Designing an antibody against a heavy-metal-associated domain

A tryptophan in a loop is the most distinctive residue of this site on a heavy-metal-associated domain-containing protein from Promicromonospora. The site also takes in helical surfaces bearing both acidic and basic side chains. The binder is an antibody Fv, with its heavy and light chains each numbered sequentially. Nothing here is measured: every structure and outcome is a prediction.

Target, possibly one domain of the protein: MRTTELYVNTGTCEHCRRALFTELSAVPGVWRVRIDATSGLVTFRTLSPVDRTRVETAVTDAGFEVRAWR

Starting design: VH: EVQLVESGGGLVQPGGSLRLSCAASGFTFSDYYMHWVRQAPGKGLEWVGAIGVGRGRTNYADSVKGRFTISADTSKNTAYLQMNSLRAEDTAVYYCARTDYEIDSRFFAYWGQGTLVTVSS VL: DIQMTQSPSSLSASVGDRVTITCRASQVIDMALAWYQQKPGKAPKLLIYAADELQSGVPSRFSGSGSGTDFTLTISSLQPEDFATYYCQQATGDSLTFGQGTKVEIK

This is the structural model for those sequences.
């Protein structure tokens, strides 16, 4: 199991963050999504390394942009 | 206050069709996944499927794929379960359920009270 | 699909007893597991999420433990209102599955 971290753009509305949560939680094997509205830090857990392209697609679909992976 | 109210259950013959509704209130409907979970009389819980209301993505249990369709109408804050080609084993109480953003998208913190579907000759 | 197997299928207990219910997943699910309580004629009620997190409003006599494939729900001192059926549920994949249930009855 693994915790994955990335940063997204900040300053978004509550509904936008809920949309991000929903889109990321739909990625297979992703759970325990956490979003820090102030820092833009997003964390989640997976059993194996995540497909970054699918995560970036989910982020973009929610109207966000990945700023950095950690 | 989050409320989920199912309706549309009833008696239907094998091979028939029925549409269930889940009226939602107390939250921004388009932000969430809505799930359907059923329970045959005297039996356990079985997940049926889900819809991400905002994007319309659906997922189904293998037991209902091809026969059931989940949809949502954001103007009415209502999710639907269209059931076709019904079989006796589809007899159950059908619940709609919602997750809680503060917990995780797949743990069901909110449930309706259910609607009974009976499939019988 | 991930199969969830609960044990025992039923048990009889007295008020004040310590009760332990187990749930096994057919494959590793990390801690992505919930426990629900259901009384006759009622919808399920979430008790425990993420294997060991207590849902708001749930009494502290309920606890969960485990990781990977083997999980436990414990009621430290059974109360009259705890006689119900309990279900585990895995939350790892798009397809969600429940255990068969464990009925806790009055001895």
């Amino acid at each position: 199991m693994r915790t994955t971290e990335l940063y997204v753009n900040t300053g978004t509305c509550e509904h936008c963050r809920r949309a991000l949560f929903t889109e990321l939680s739909a990625v297979p094997g992703v759970w325990r999504v956490r979003i820090d509205a102030t820092s833009g830090l997003v964390t989640f857990r997976t059993l194996s390394p995540v497909d970054r392209t699918r995560v970036e697609t989910a982020v973009t679909d929610a109207g966000f942009e990945v700023r950095a992976w950690r | 206050e989050v409320q989920l109210v199912e309706s549309g259950g009833g008696l239907v013959q094998p091979g028939g069709s029925l549409r269930l509704s889940c009226a939602a209130s107390g939250f921004t409907f388009s932000d969430y996944y809505m799930h359907w979970v059923r329970q045959a009389p005297g039996k356990g819980l079985e997940w049926v499927g889900a819809i991400g209301v905002g994007r319309g993505r659906t997922n189904y249990a293998d037991s209902v794929k091809g026969r059931f369709t989940i949809s949502a109408d954001t103007s009415k804050n209502t999710a639907y379960l269209q059931m076709n080609s019904l079989r006796a084993e589809d007899t159950a109480v059908y619940y709609c359920a919602r997750t809680d953003y503060e917990i995780d998208s797949r743990f069901f913190a909110y449930w309706g009270q259910g609607t009974l579907v009976t499939v019988s000759s | 699909d991930i199969q969830m197997t609960q044990s025992p299928s039923s048990l009889s207990a007295s008020v004040g007893d310590r009760v332990t219910i187990t749930c096994r997943a057919s494959q590793v699910i990390d801690m992505a597991l919930a426990w629900y309580q259901q009384k006759p004629g009622k919808a399920p009620k979430l008790l425990i999420y993420a294997a060991d997190e207590l849902q708001s409003g749930v009494p502290s006599r309920f606890s969960g433990s485990g990781s990977g494939t083997d999980f436990t729900l414990t009621i430290s001192s059974l109360q009259p209102e705890d006689f119900a059926t309990y279900y585990c549920q895995q939350a790892t994949g798009d397809s969600l599955t429940f255990g068969q249930g464990t009925k806790v009855e009055i001895k």

In the starting model, the light chain and heavy F107 gather around target W31, while heavy CDR-H1 and CDR-H2 face the helices. Each variant is made from the running best and compared with it.

1. What does light T92->L do in CDR-L3? Result: The variant scores above the starting design and becomes the running best. Threonine only grazes target G29 and L47, whereas leucine rests against both and against target W31. A longer, nonpolar side chain probably covers this hydrophobic patch more fully.

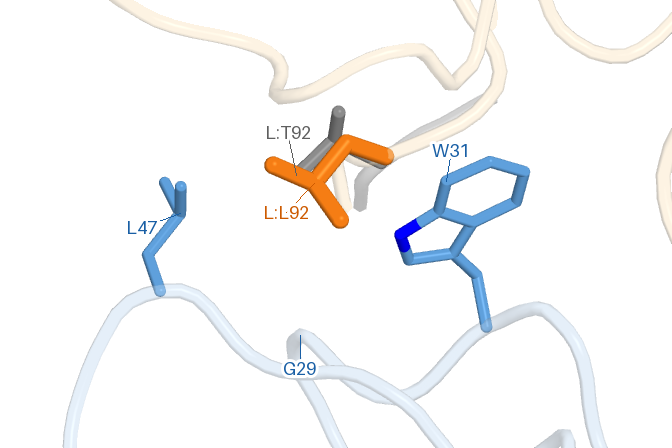
Light T92->L near target G29, W31 and L47, with the old side chain gray, the new one orange and target residues blue. Here and below, any dashes link polar atoms that lie close in one sampled model; the description keeps to bonds found in a majority of the models.

2. How does heavy D31->A fare in CDR-H1? Result: It scores below the running best and is dropped. Aspartate forms a hydrogen bond with target H15 and a salt bridge with target R18. Alanine keeps some contact with R18 and the backbone hydrogen bond to target T22, but has no polar group, which likely explains the decline.

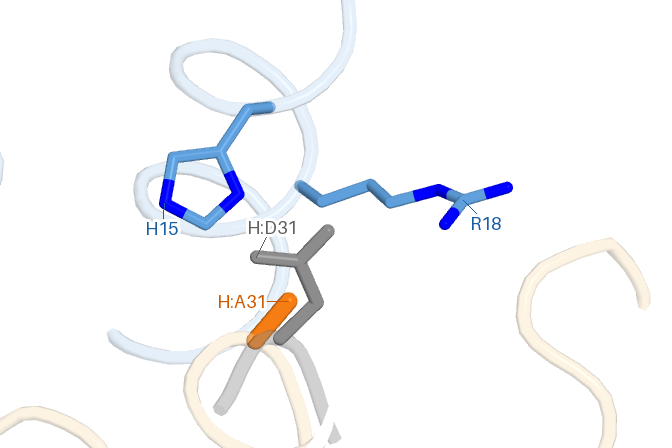
Heavy D31->A with target H15 and R18.

3. What comes of light D94->E in CDR-L3? Result: The variant scores about level with the running best, so aspartate stays. Aspartate only brushes target P28, and the longer glutamate finds no lasting partner. In this pose, neither acid appears to contribute much.

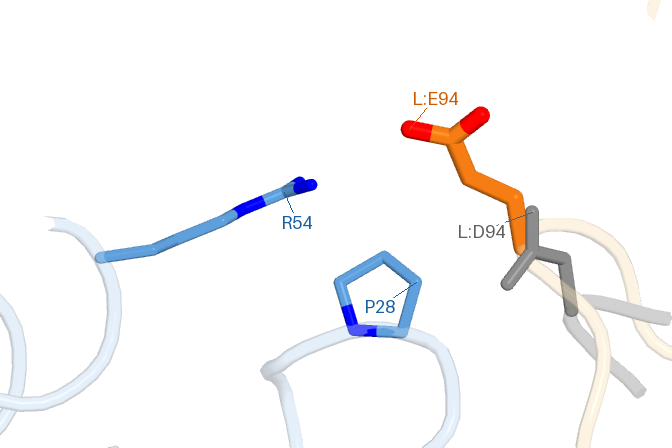
Light D94->E with target P28 and R54.

4. What is the effect of heavy I103->V/R106->K in CDR-H3? Result: The pair makes no clear difference and is not kept. Heavy I103 has a backbone hydrogen bond with target R34, and heavy R106 bonds to the backbone of target S25. Their replacements make only glancing contacts, while light V28 gains contact with target M1. Either the lost bonds matter little or the changes offset one another.

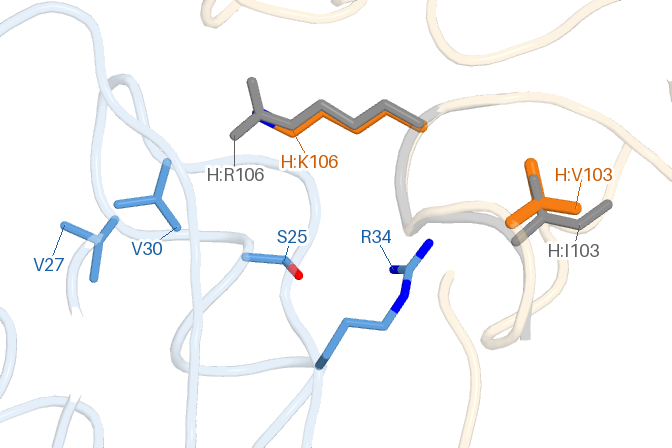
Heavy I103->V/R106->K with target S25, V27, V30 and R34.

5. How does light A32->L in CDR-L1 compare? Result: It scores below the running best, and alanine is retained. Both side chains lie against target W31, but with leucine present, heavy F107 loses that tryptophan and heavy R55 and R57 lose contacts with target E23. New contacts elsewhere, including a salt bridge from heavy D104 to target R34, do not compensate. The extra bulk seems to disturb the fit around W31.

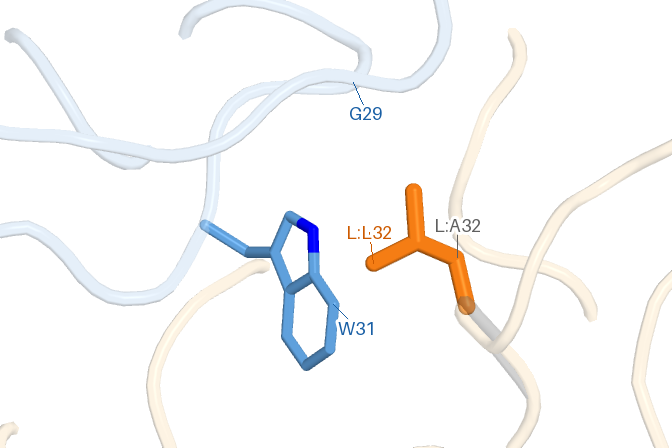
Light A32->L with target G29 and W31, the old binder laid onto the new pose.

6. What happens with heavy R55->H/D104->S, in CDR-H2 and CDR-H3? Result: This variant scores above the running best, and both substitutions are carried forward. Histidine replaces arginine's salt bridge to target E23 with a hydrogen bond and still touches target D61. Serine gives up aspartate's bond to the backbone of target R32 and sits lightly by target F21 and S25. The pose shifts: heavy Y33 now bonds to E23 and heavy S105 to the backbone of target T22, while heavy D31 loses its bonds to target H15 and R18. This variant alone cannot divide the credit between the substitutions.

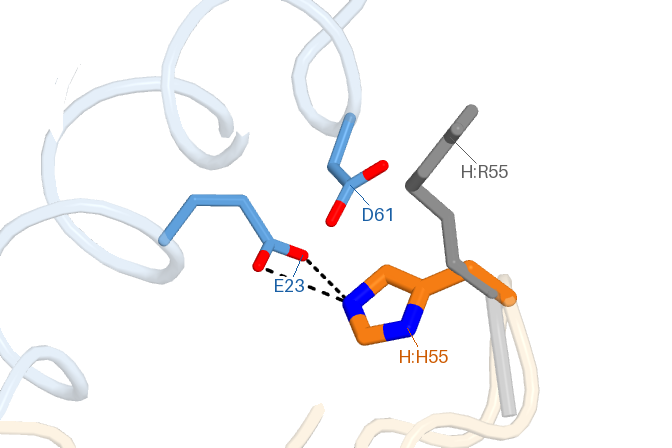
Heavy R55->H with target E23 and D61, the old binder laid onto the new pose.

7. Where does heavy Y101->E in CDR-H3, together with light A32->L, leave the design? Result: It scores below the running best, and neither substitution is kept. Tyrosine lies against target R18, whereas glutamate hardly reaches it despite their opposite charges. Leucine touches target G29 and W31, but heavy F107 again loses W31, and light D30 loses both W31 and its salt bridge to target R45. Since the leucine was unfavorable alone, the cost of the glutamate is uncertain.

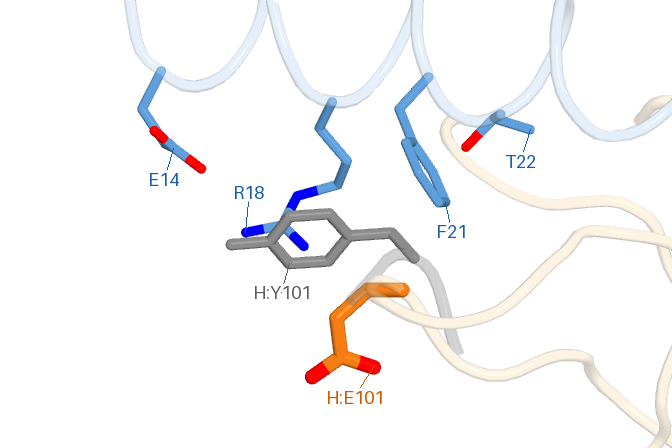
Heavy Y101->E with target E14, R18, F21 and T22.

8. What does heavy D31->Q/Y33->N do in CDR-H1? Result: The variant scores far below the running best and is discarded. Glutamine gains hydrogen bonds to target H15, which aspartate only skims in this pose. Asparagine, however, gives up tyrosine's broad contact with target T22, E23 and A26 and its hydrogen bond to E23. Heavy S105 also loses its bonds to target S25. Removing the aromatic ring is a plausible cause, though the two substitutions are not tested separately.

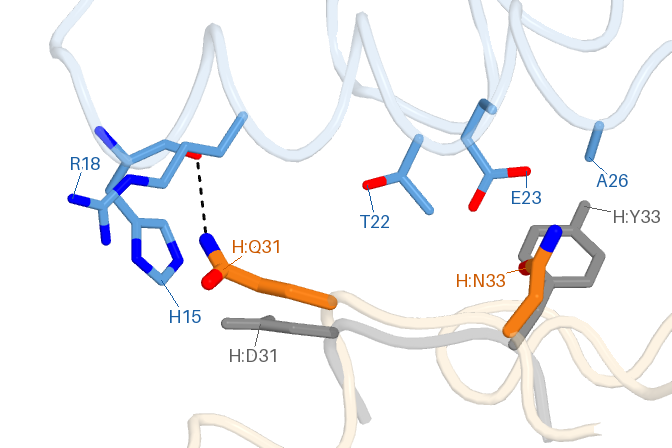
Heavy D31->Q/Y33->N with target H15, R18, T22, E23 and A26.

9. How does heavy H55->K fare in CDR-H2? Result: It scores about the same as the running best, and histidine remains. Lysine keeps the contact with target D61 but lacks the hydrogen bond to target E23. That bond therefore seems dispensable here, perhaps because a positive charge also suits these acidic neighbors.

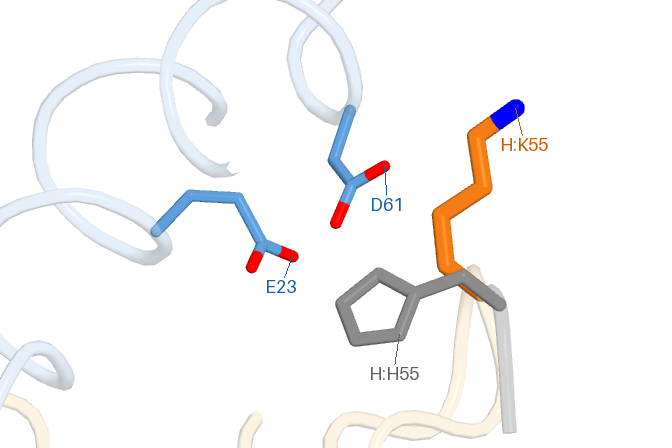
Heavy H55->K with target E23 and D61.

10. What follows from light G93->W in CDR-L3? Result: The design scores far below the running best, so glycine stays. Glycine makes only faint contact with target P28, while tryptophan leans on target G29 and L47, already partners of light L92. L92 loses target M1, and heavy R106 loses target A26 and P28, although heavy D31 regains its bonds to target H15 and R18. The large ring may crowd its neighbors, or the loop may need glycine's flexibility.

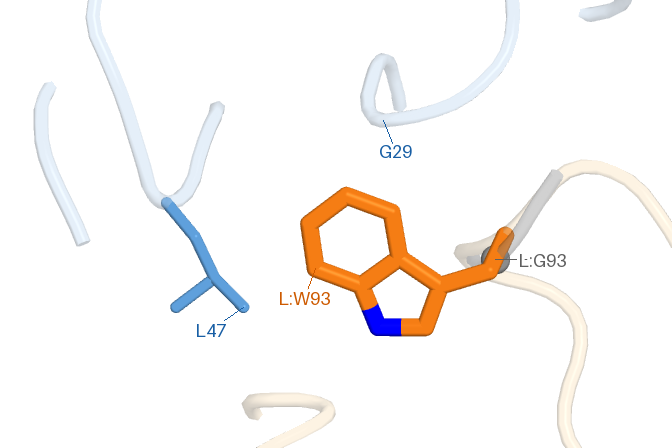
Light G93->W with target G29 and L47.

11. What does heavy S104->K bring to CDR-H3? Result: It scores below the running best and is set aside. Lysine makes fuller contact with target F21 than serine does, but neighboring heavy S105 loses its hydrogen bonds to target T22 and S25. The longer side chain probably unsettles the loop's position against the helix.

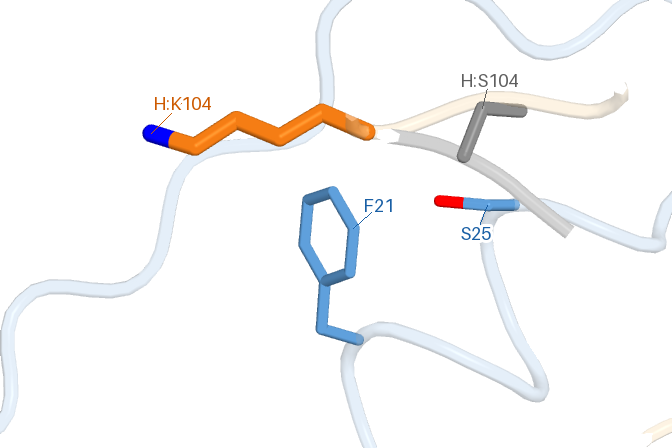
Heavy S104->K with target F21 and S25.

12. How does heavy H55->M compare in CDR-H2? Result: This variant scores far below the running best and is not kept. Methionine lies against target E23 and D61 without histidine's hydrogen bond. Heavy Y33 also loses close contact with E23, and heavy S105 its bonds to target S25. Lysine lacks the E23 bond too and is tolerated, so the likelier problem is a nonpolar side chain covering two carboxylates.

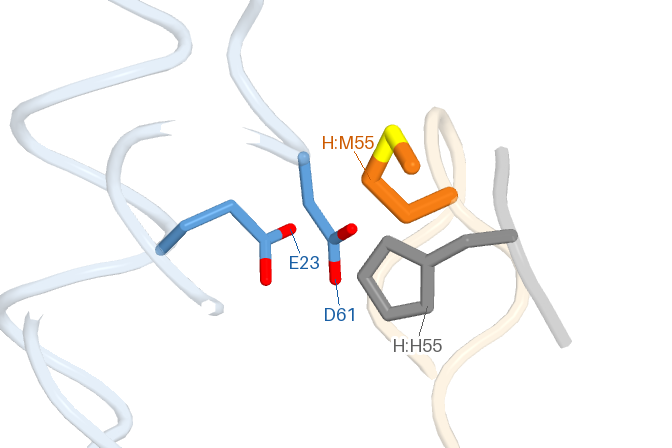
Heavy H55->M with target E23 and D61.

13. What happens when heavy S104->D restores the starting residue? Result: The variant scores far below the running best, and serine is retained. Aspartate recovers its hydrogen bond to the backbone of target R32, but heavy S105 loses its bonds to target S25 and its contact with target A26. This isolates position 104 and shows that serine is favored, at least alongside heavy H55. As with lysine, the cost seems to come through the neighboring residue.

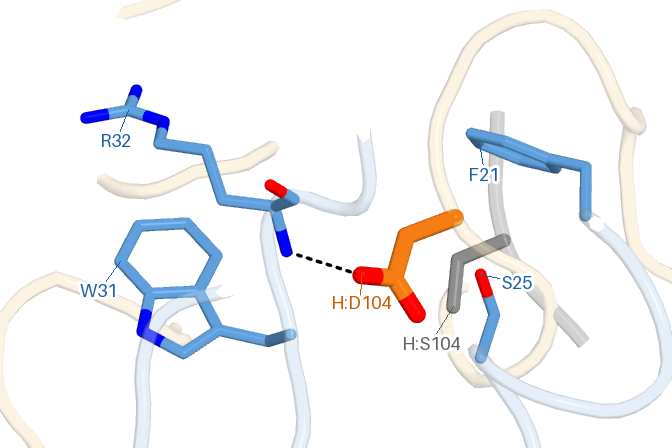
Heavy S104->D with target F21, S25, W31 and R32.

14. What does light D94->E do on the present running best? Result: It scores above the running best and is carried forward. Aspartate still only brushes target P28, but glutamate now rests against it and forms a salt bridge with target R54. The same substitution was neutral in variant 3, so the intervening shift in pose may have brought R54 within easier reach.

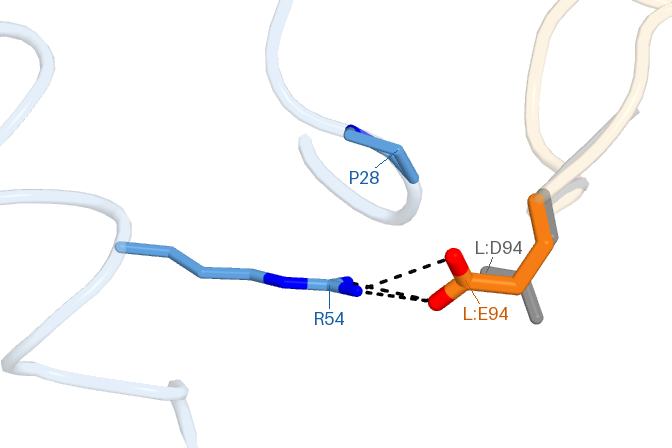
Light D94->E with target P28 and R54.

15. What is the effect of light D30->T in CDR-L1? Result: The variant scores below the running best, and aspartate stays. Threonine keeps the contacts with target M1 and W31 and adds target L47, but cannot form the salt bridge to target R45. Heavy F107, light A32 and light A50 all lose W31. The charge pair may help hold the antibody in place around the tryptophan.

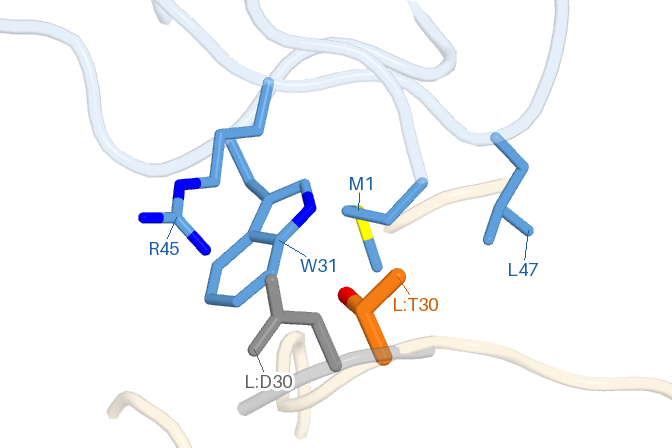
Light D30->T with target M1, W31, R45 and L47.

16. How does light L92->N fare in CDR-L3? Result: It scores far below the running best and is dropped. Asparagine preserves the backbone-to-backbone hydrogen bond with target G29 but loses leucine's close fit against target M1, G29 and L47. Heavy F107 also loses target W31, and light D30 its salt bridge. Because the two side chains are similar in size, and threonine also trails leucine, hydrophobic character appears to be what matters.

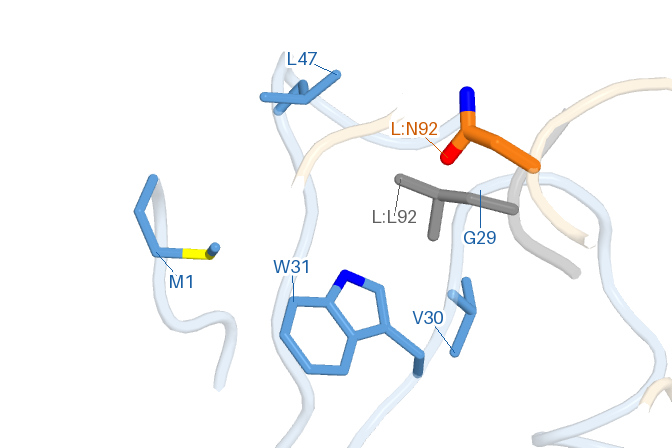
Light L92->N with target M1, G29, V30, W31 and L47.

17. What comes of light M31->E in CDR-L1? Result: The variant scores above the running best and takes its place. Methionine only skims target W31 and R32. Glutamate lies against W31, forms a hydrogen bond with it and makes a salt bridge with R32. An acid probably suits this spot because it can pair with polar groups that methionine leaves unmatched.

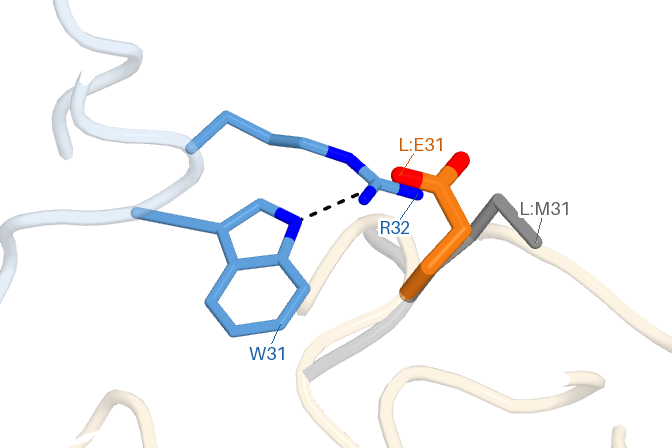
Light M31->E with target W31 and R32.

18. What happens when light E94->D restores the starting residue? Result: It scores about level with the running best, so glutamate is kept. Aspartate loses the contact with target P28 but now also forms the salt bridge to target R54. Either acid seems adequate when it reaches R54, which casts doubt on any general advantage for the longer one.

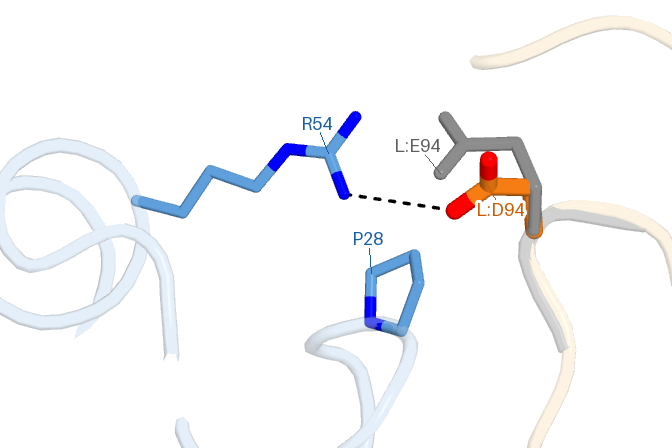
Light E94->D with target P28 and R54.

The best design overall is variant 17, which carries heavy R55->H/D104->S and light M31->E/T92->L/D94->E. It scores far above the starting design, and its interface is predicted with confidence.

Final design: VH: EVQLVESGGGLVQPGGSLRLSCAASGFTFSDYYMHWVRQAPGKGLEWVGAIGVGHGRTNYADSVKGRFTISADTSKNTAYLQMNSLRAEDTAVYYCARTDYEISSRFFAYWGQGTLVTVSS VL: DIQMTQSPSSLSASVGDRVTITCRASQVIDEALAWYQQKPGKAPKLLIYAADELQSGVPSRFSGSGSGTDFTLTISSLQPEDFATYYCQQALGESLTFGQGTKVEIK

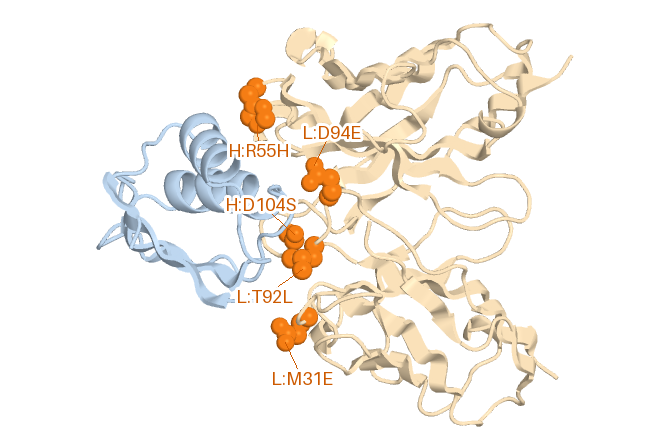
The final complex, with the target pale blue, the binder pale orange and side chains that differ from the start as orange spheres.

What does this target want from a binder? Around target W31, the predictions favor a close fit from heavy F107, light A50 and a small residue at light 32. Next to it, they favor a hydrophobic leucine at light 92 against target M1, G29 and L47, with glycine at light 93. Acids are favored opposite the target's arginines: light D30 for R45, light E31 for R32, either acid at light 94 for R54 and heavy D31 for R18, although that last salt bridge comes and goes between models.

Along the helices, the predictions favor histidine or lysine at heavy 55, facing target E23 and D61, and a small serine at heavy 104, which appears to let heavy S105 bond to target T22 and S25. Heavy Y33 and Y101 cover helical surface and look worth keeping, though each is changed only alongside another substitution. Heavy R57 pairs with target D61 in the model but is untested.

The predictions disfavor added bulk at light 32 or 93, a polar residue at light 92, methionine at heavy 55, lysine or aspartate at heavy 104, and removal of the acid at light 30 or heavy 31. A new contact is often a poor trade when it comes with the loss of those around target W31 or S25.